Designing a minibinder against a metal-dependent phosphohydrolase

The target is a metal-dependent phosphohydrolase from Actinomycetes.

Target sequence: MTPDLRWPLPDHLDLRERLVTAWSSDRGYHDLQHLEEVLARLTELGAGDDVEVVLAAWFHDAVYDDAGNNEERSALLATEELSGIRSVDADEVARLVRLTERHRPEPGDRAGEVLCDADLAILAAPADRYATYVAGVRREYAAVPDDDFRRGRAAILRDLLDKPTLFHTAYAREHWEPTARANLAAELTGP

Starting binder sequence: MSSIRELIEELAEFLKRMGEEDEAKELEDFMKENPESMDYALLKNSRFFALLIYVIAKYRDSQ

Predicted structure:
């Protein structure tokens, strides 16, 4: 279901359709619901009208498969699709997409900070949605035995909890970080 | 386990002791490419998470 997906290019609905198709194919957690949630979180951060940031959200997982290098391939797709649209800085969109790999925007990079925080905001979801997210991640690794998955997942969760901050924006640190840390801690120690 | 970096370092050393030098190099190269953001990269890169889990299982079975 895609009726509330904010789209900033009303003259380019064919591109929107191609991206919806890409996000709908053979996905676990990284599906249209993830995209919708990122867009909603961008609006919460005050970035919902920033065309390049919203487009970066649309492109950031548009290429998502086991071949790897997904963020670079998604950034290249953004460059290819947007370079002919005069109202859009395609290089800025591609730059922002690349940031979603490592979530390390430079200080003062407001656009990068809001996109990275919105992409990670699922960690701050209400407990039921967080559990659905975890189940979706588990399905992406369905072939992996449960004990091994839990060990690898736990290593990631411990490392995230050891960071002094999870989010870059003051808003997310105030409003999202306590819930995110509670969710990570609960998953790490829960059944 | 302390940090994801320490875990990967321990697993790479284990792989070297077992003669699995190609896999050890892959883990070491991953660390070089992701020096301060390995946890975020592992969240986004299913290939390296799959490799990490595979090596964890092998290490566990050797204990």
């Amino acid at each position: 279901m895609t009726p509330d997906l904010r789209w900033p290019l009303p003259d380019h609905l064919d591109l929107r359709e191609r991206l919806v198709t890409a996000w709908s194919s053979d996905r676990g957690y990284h599906d249209l619901q993830h995209l919708e949630e990122v867009l909603a979180r961008l609006t919460e951060l005050g970035a919902g009208d920033d065309v390049e940031v919203v487009l970066a959200a649309w492109f950031h997982d548009a290429v998502y498969d086991d071949a790897g290098n997904n963020e670079e391939r998604s950034a290249l797709l953004a460059t290819e699709e947007l370079s002919g649209i005069r109202s859009v800085d395609a290089d800025e969109v591609a730059r922002l997409v690349r940031l979603t790999e490592r979530h390390r925007p430079e200080p003062g990079d407001r656009a990068g900070e809001v996109l990275c925080d919105a992409d990670l905001a699922i960690l701050a979801a209400p407990a039921d949605r967080y559990a659905t997210y975890v189940a979706g991640v588990r399905r992406e690794y369905a072939a992996v035995p449960d004990d091994d998955f839990r060990r690898g997942r736990a290593a990631i969760l411990r490392d995230l909890l050891d960071k002094p901050t999870l989010f870059h924006t003051a808003y997310a640190r105030e409003h999202w970080e306590p819930t995110a840390r509670a969710n990570l801690a609960a998953e790490l120690t829960g059944p | 386990m302390s940090s994801i970096r320490e875990l990967i370092e321990e697993l790479a050393e284990f792989l070297k002791r077992m003669g699995e030098e190609d896999e050890a190099k892959e883990l070491e190269d991953f660390m070089k490419e992701n020096p301060e953001s390995m946890d975020y990269a592992l969240l986004k890169n299913s290939r390296f998470f799959a490799l990490l889990i595979y090596v964890i299982a092998k290490y566990r079975d050797s204990q």

All structures and binding effects described here are computed predictions, and none has been measured.

The starting design serves as the template, the best design so far. The first candidate carries E36L in a loop and L42I in helix 3, and is predicted to impair binding. One edit removes a charge and the other moves a side-chain branch closer to the backbone. Neither design docks reliably, so contacts cannot explain the difference.

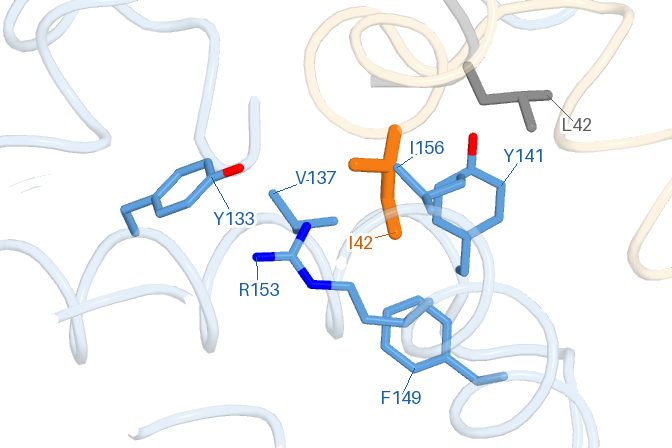
L42I near target Tyr141, Phe149 and Ile156, with the old binder overlaid on the new pose, the old side chain gray, the new one orange and target residues blue. Throughout, dashed lines are the polar contacts of just the one model drawn; the text goes by what most predictions agree on, which may be fewer bonds.

With S3Q in helix 1 and A41S in helix 3, predicted affinity falls. A longer polar side chain and an added hydroxyl leave the binder's placement uncertain.

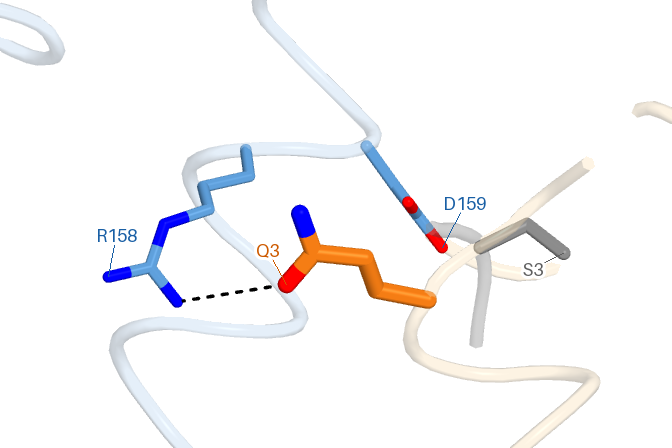
S3Q beside target Arg158 and Asp159.

Pairing L7V in helix 1 with F49I in helix 4 ranks worse. Both edits introduce smaller, beta-branched residues, which generally suit helices less well, but there is no trustworthy interface to interpret.

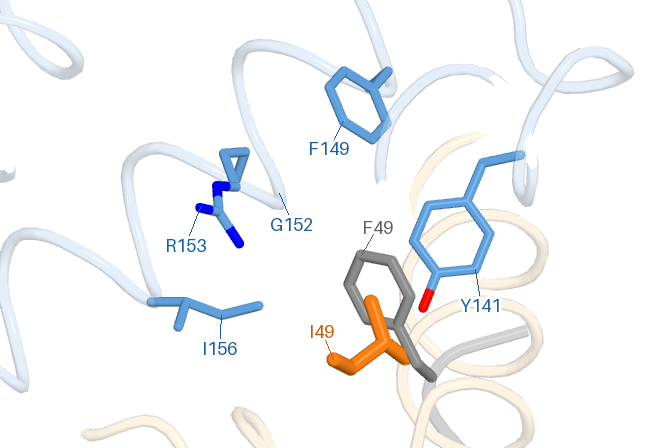
F49I with target Tyr141, Phe149 and Ile156.

F49R and I53M, a turn apart in helix 4, are together predicted to be deleterious. A charge replaces an aromatic ring and a flexible chain replaces a branched one, with the binding mode still unresolved.

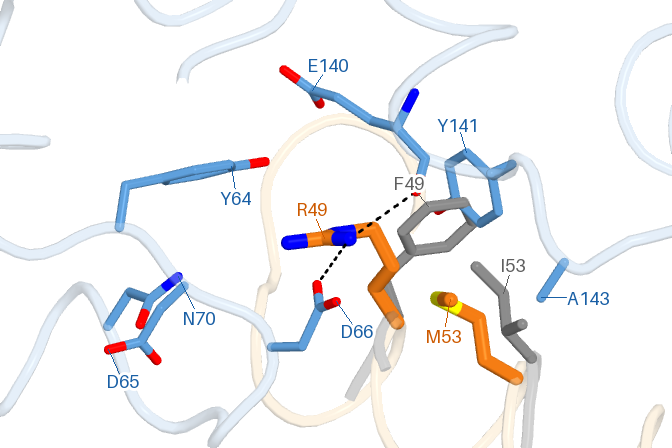
F49R and I53M near target Tyr64, Asp66 and Tyr141, with the old binder overlaid on the new pose.

The candidate with L43Y in helix 3 and S46W in helix 4 is inferior by the score. Two added aromatic side chains do not settle the binder onto the target.

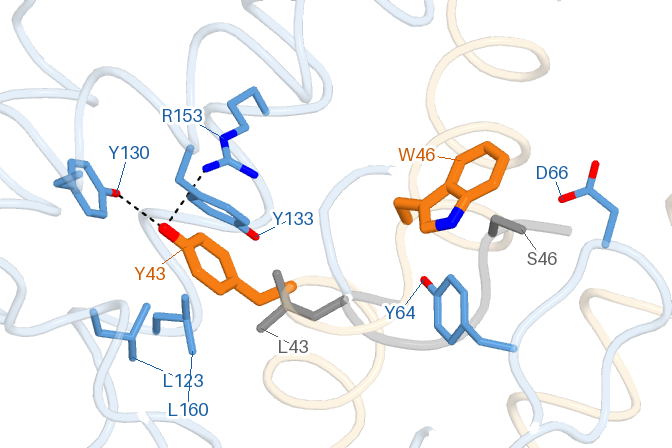
L43Y and S46W with target Tyr64, Tyr133 and Leu160.

F49M with I56Q, both in helix 4, ranks worse, again without dependable docking. Each replacement of binder Phe49 has accompanied a loss, though always alongside another edit.

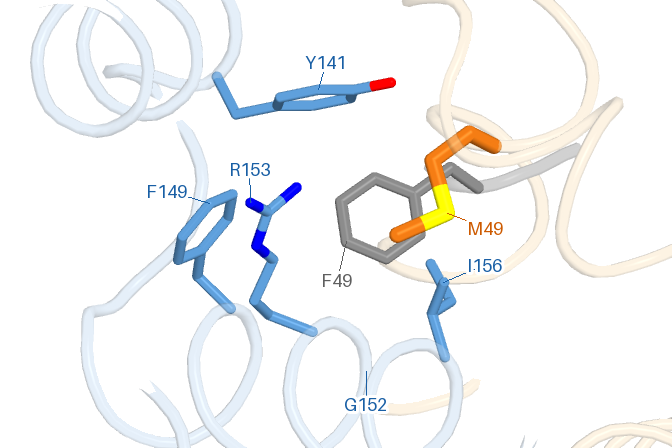
F49M among target Tyr141, Phe149 and Ile156.

I4V in helix 1 and S46P in helix 4 are predicted to improve binding, and this candidate becomes the template. A credible complex now appears. Binder Val4 rests against target Ala155, Ile156 and Asp159, and its backbone hydrogen bonds to that aspartate. Binder Pro46 lies against target Tyr64 and Tyr141. Proline fits well against aromatic rings and can stabilize the start of a helix, so it plausibly helps, but either edit could be responsible.

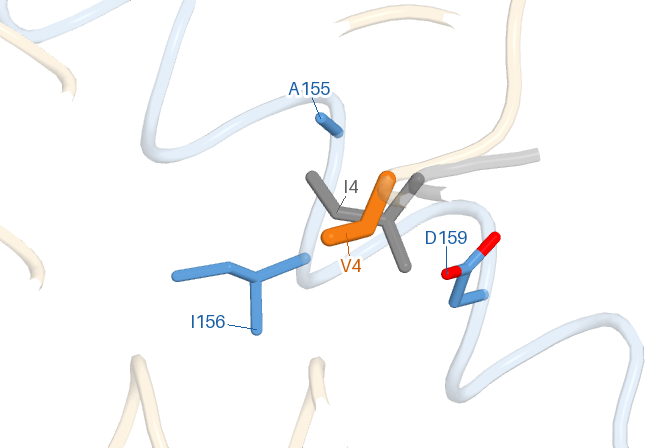
I4V beside target Ala155, Ile156 and Asp159.

Combining S2F in the N-terminal loop with E10M in helix 1 makes predicted affinity fall sharply. Binder Ser2 has no consistent partner in this template, whereas Glu10 forms a salt bridge with target Arg151. Methionine cannot supply that charge pairing, which may be why the docking becomes uncertain.

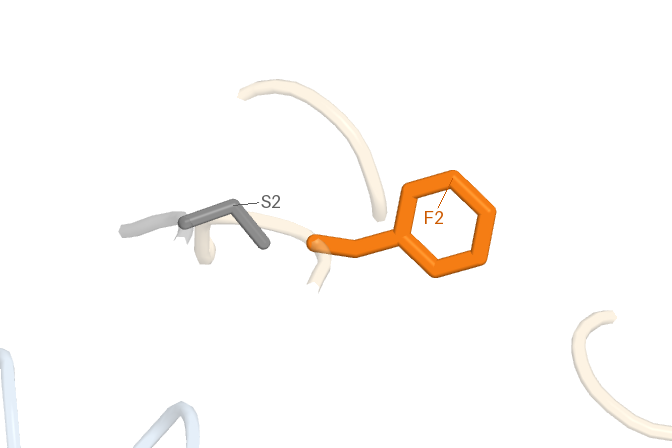
S2F, with no target residue close enough to draw.

V4K in helix 1 with P46W in helix 4 ranks far worse, and the complex is no longer well defined. Lysine puts a charge where valine met target Ala155 and Ile156, while tryptophan may be too bulky for proline's place against the two target tyrosines.

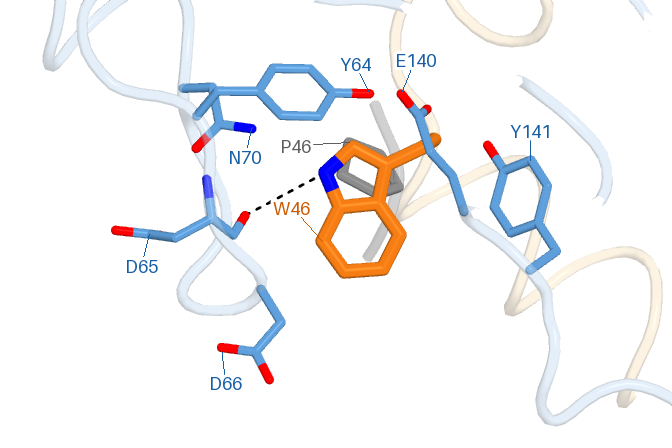
P46W near target Tyr64, Asp66 and Tyr141.

Two loop edits, M1L and E36I, are predicted to impair binding greatly. Binder Met1 has no lasting target contact, but Glu36 lies against target Arg104. Isoleucine removes an acid from beside that positive charge, a possible reason why the binder loses its defined position.

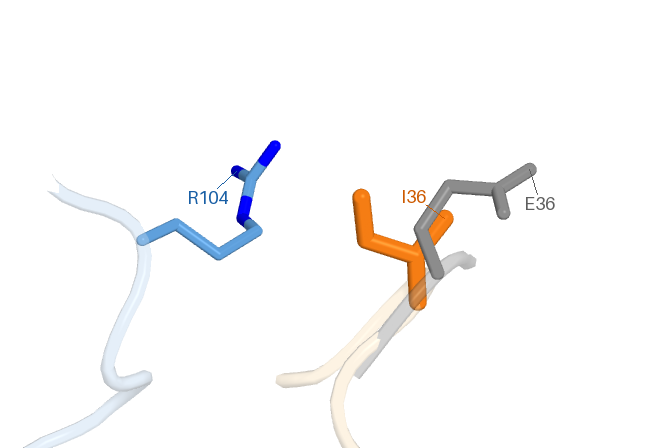
E36I beside target Arg104.

S37N in a loop and Y54N in helix 4 are predicted to be strongly beneficial, and both enter the template. Binder Ser37 simply touched target Arg102. The longer Asn37 hydrogen bonds to that residue's backbone and reaches target Arg104, while binder Lys44 gains contact with target Glu101. Position 54 has no regular target partner before or after. The new hydrogen bond is the likelier explanation, although Asn54 could act through the binder's fold.

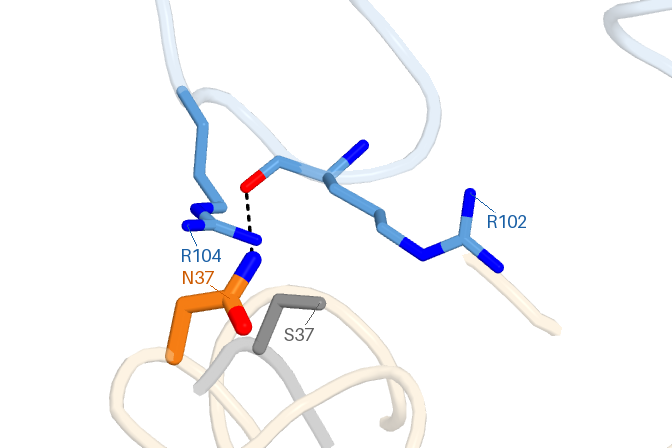
S37N with target Arg102 and Arg104.

The candidate carrying S2K in the N-terminal loop and I56Y in helix 4 is far inferior by the score. Binder Ser2, which now hydrogen bonds to target Asp159, gives way to a lysine that finds no stable partner. Tyr56 keeps isoleucine's contact with target Arg151 but loses target Asp148. Binder Met1 gains target Arg158, yet Ser3 and Val4 shed contacts, and binder Arg60 approaches the like charge of target Arg151. Both ends of the binder appear to be disturbed.

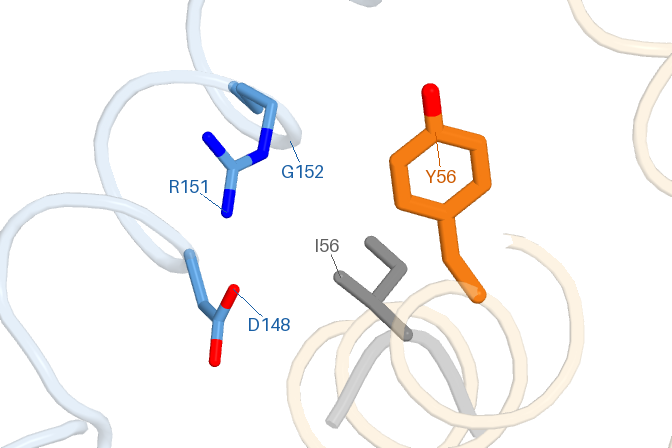
I56Y near target Asp148, Arg151 and Gly152.

Predicted affinity rises with S3A in helix 1 and A50K in helix 4, and both are carried forward. Binder Ala3 retains serine's contact with target Ala155 and the backbone hydrogen bond to target Asp159, giving up target Arg158 in this model. Binder Lys50 still touches target Tyr141, as alanine did, and adds a salt bridge to target Asp66. Lysine seems well suited here, with a hydrocarbon stem for the ring and a charged tip for the acid. Binder Asn37 also gains a hydrogen bond to target Lys163.

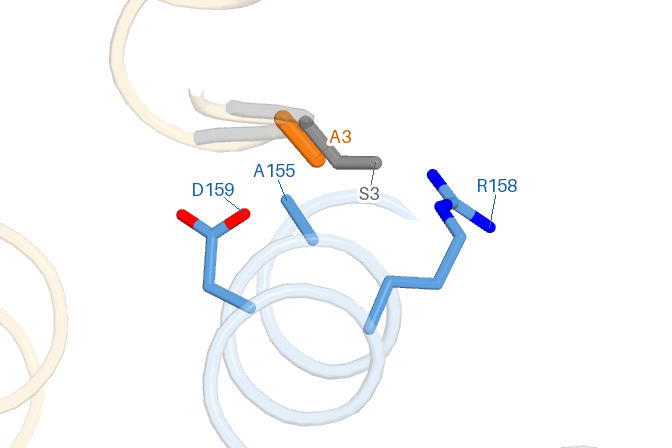
S3A beside target Ala155, Arg158 and Asp159.

A3L in helix 1 and R60Y in helix 4 are predicted to be strongly deleterious. Binder Leu3 keeps the backbone hydrogen bond but trades target Ala155 for Arg158. Binder Tyr60 leans on target Arg151, giving up arginine's salt bridge to target Asp148. The bridge from binder Glu10 to target Arg151 and the bond from binder Asn37 to target Lys163 also disappear. A few new contacts elsewhere apparently cannot replace these polar links.

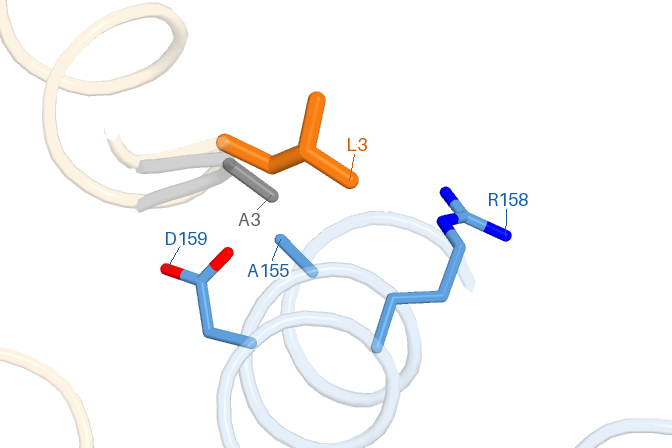
A3L with target Ala155, Arg158 and Asp159.

A3N in helix 1 with Y40H in helix 3 is predicted to be about neutral, so the template stays. Binder Asn3 adds hydrogen bonds to target Asp159 and Asp162. The smaller His40 preserves tyrosine's contacts with target Arg102, His103, Leu120 and Leu160, but loses target Lys163 and a hydrogen bond to the backbone of target Leu166. A gain and a loss may cancel, or both edits may matter little.

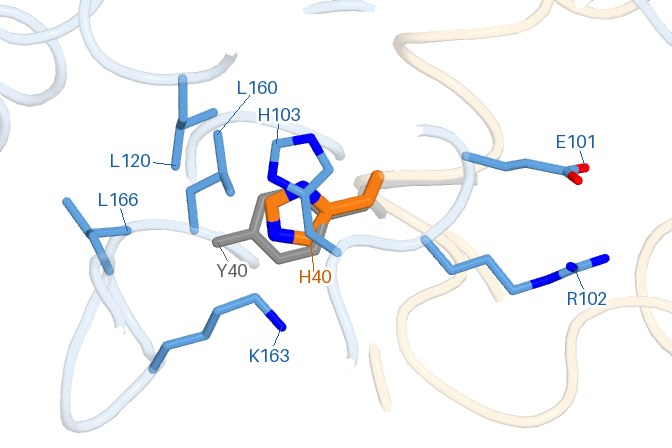
Y40H among target Arg102, His103, Leu120, Leu160, Lys163 and Leu166.

With D39P in helix 3 and K50F in helix 4, the candidate ranks far worse. Binder Asp39 sits near the like charge of target Asp159 but forms a salt bridge with target Lys163. Proline removes both interactions and touches target Asp159 and Leu160. Binder Phe50 meets target Tyr141 and Val144 but forfeits the bridge to target Asp66. Binder residues 36, 37 and 40 lose contacts too. The two salt bridges appear to be worth more than the added nonpolar surface.

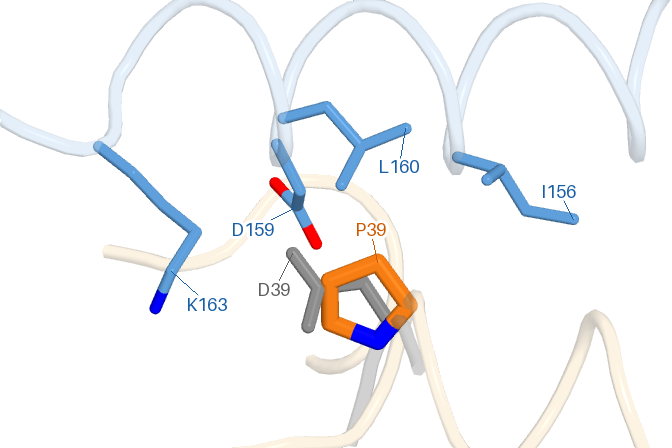
D39P near target Asp159, Leu160 and Lys163.

L43M in helix 3 and I53L in helix 4 are superior by the score and join the template. Binder Met43 touches target Ile156 just as leucine did. Binder Leu53 keeps target Val144 and Phe149 and exchanges target Asp148 for Tyr141, a more natural neighbor for a hydrocarbon side chain. Binder Tyr59 also gains contact with target Arg151. A better nonpolar fit may explain the gain, though the two edits are not separated.

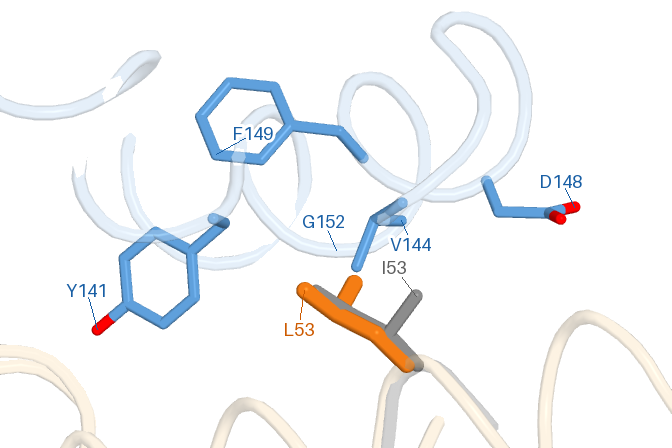
I53L with target Tyr141, Val144, Asp148 and Phe149.

This candidate is the best overall. It carries S3A, I4V, S37N, L43M, S46P, A50K, I53L and Y54N, ranks far better than the start, and has a confidently predicted interface.

Final binder sequence: MSAVRELIEELAEFLKRMGEEDEAKELEDFMKENPENMDYALMKNPRFFKLLLNVIAKYRDSQ

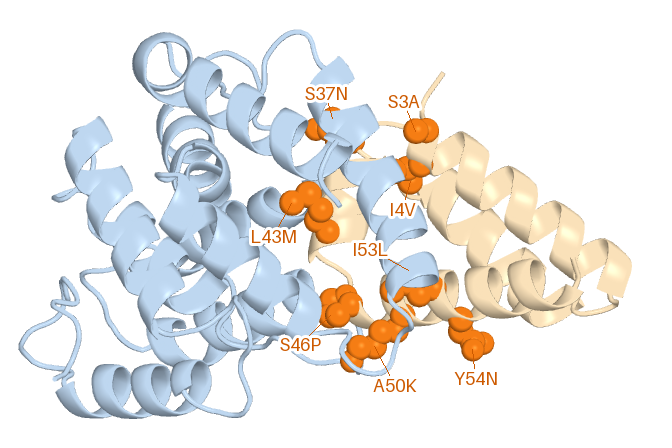
The final complex, with the target pale blue, the binder pale orange and side chains that differ from the start shown as orange spheres.

Because edits come in pairs, lessons about single positions remain inferences. The predictions favor a nonpolar center, with binder Val4, Leu42, Met43 and Phe49 against target Ile156, compact Pro46 against target Tyr64 and Tyr141, and Leu53 against target Tyr141, Val144 and Phe149. An aromatic ring at binder position 40 meets target His103, Leu120 and Leu160.

Around this center, they favor complementary charges: binder acids at 10, 36 and 39 for target Arg151, Arg104 and Lys163, and binder bases at 44, 50 and 60 for target Asp119, Asp66 and Asp148. Binder Asn37 supplies hydrogen bonds to target Lys163 and the backbone of target Arg102, while Ser2 and the backbone of binder residues 3 and 4 hold target Asp159. The predictions argue against replacing those charges with nonpolar or aromatic residues, placing a charge at binder position 4, or putting bulky side chains at binder positions 2, 3, 46 and 56.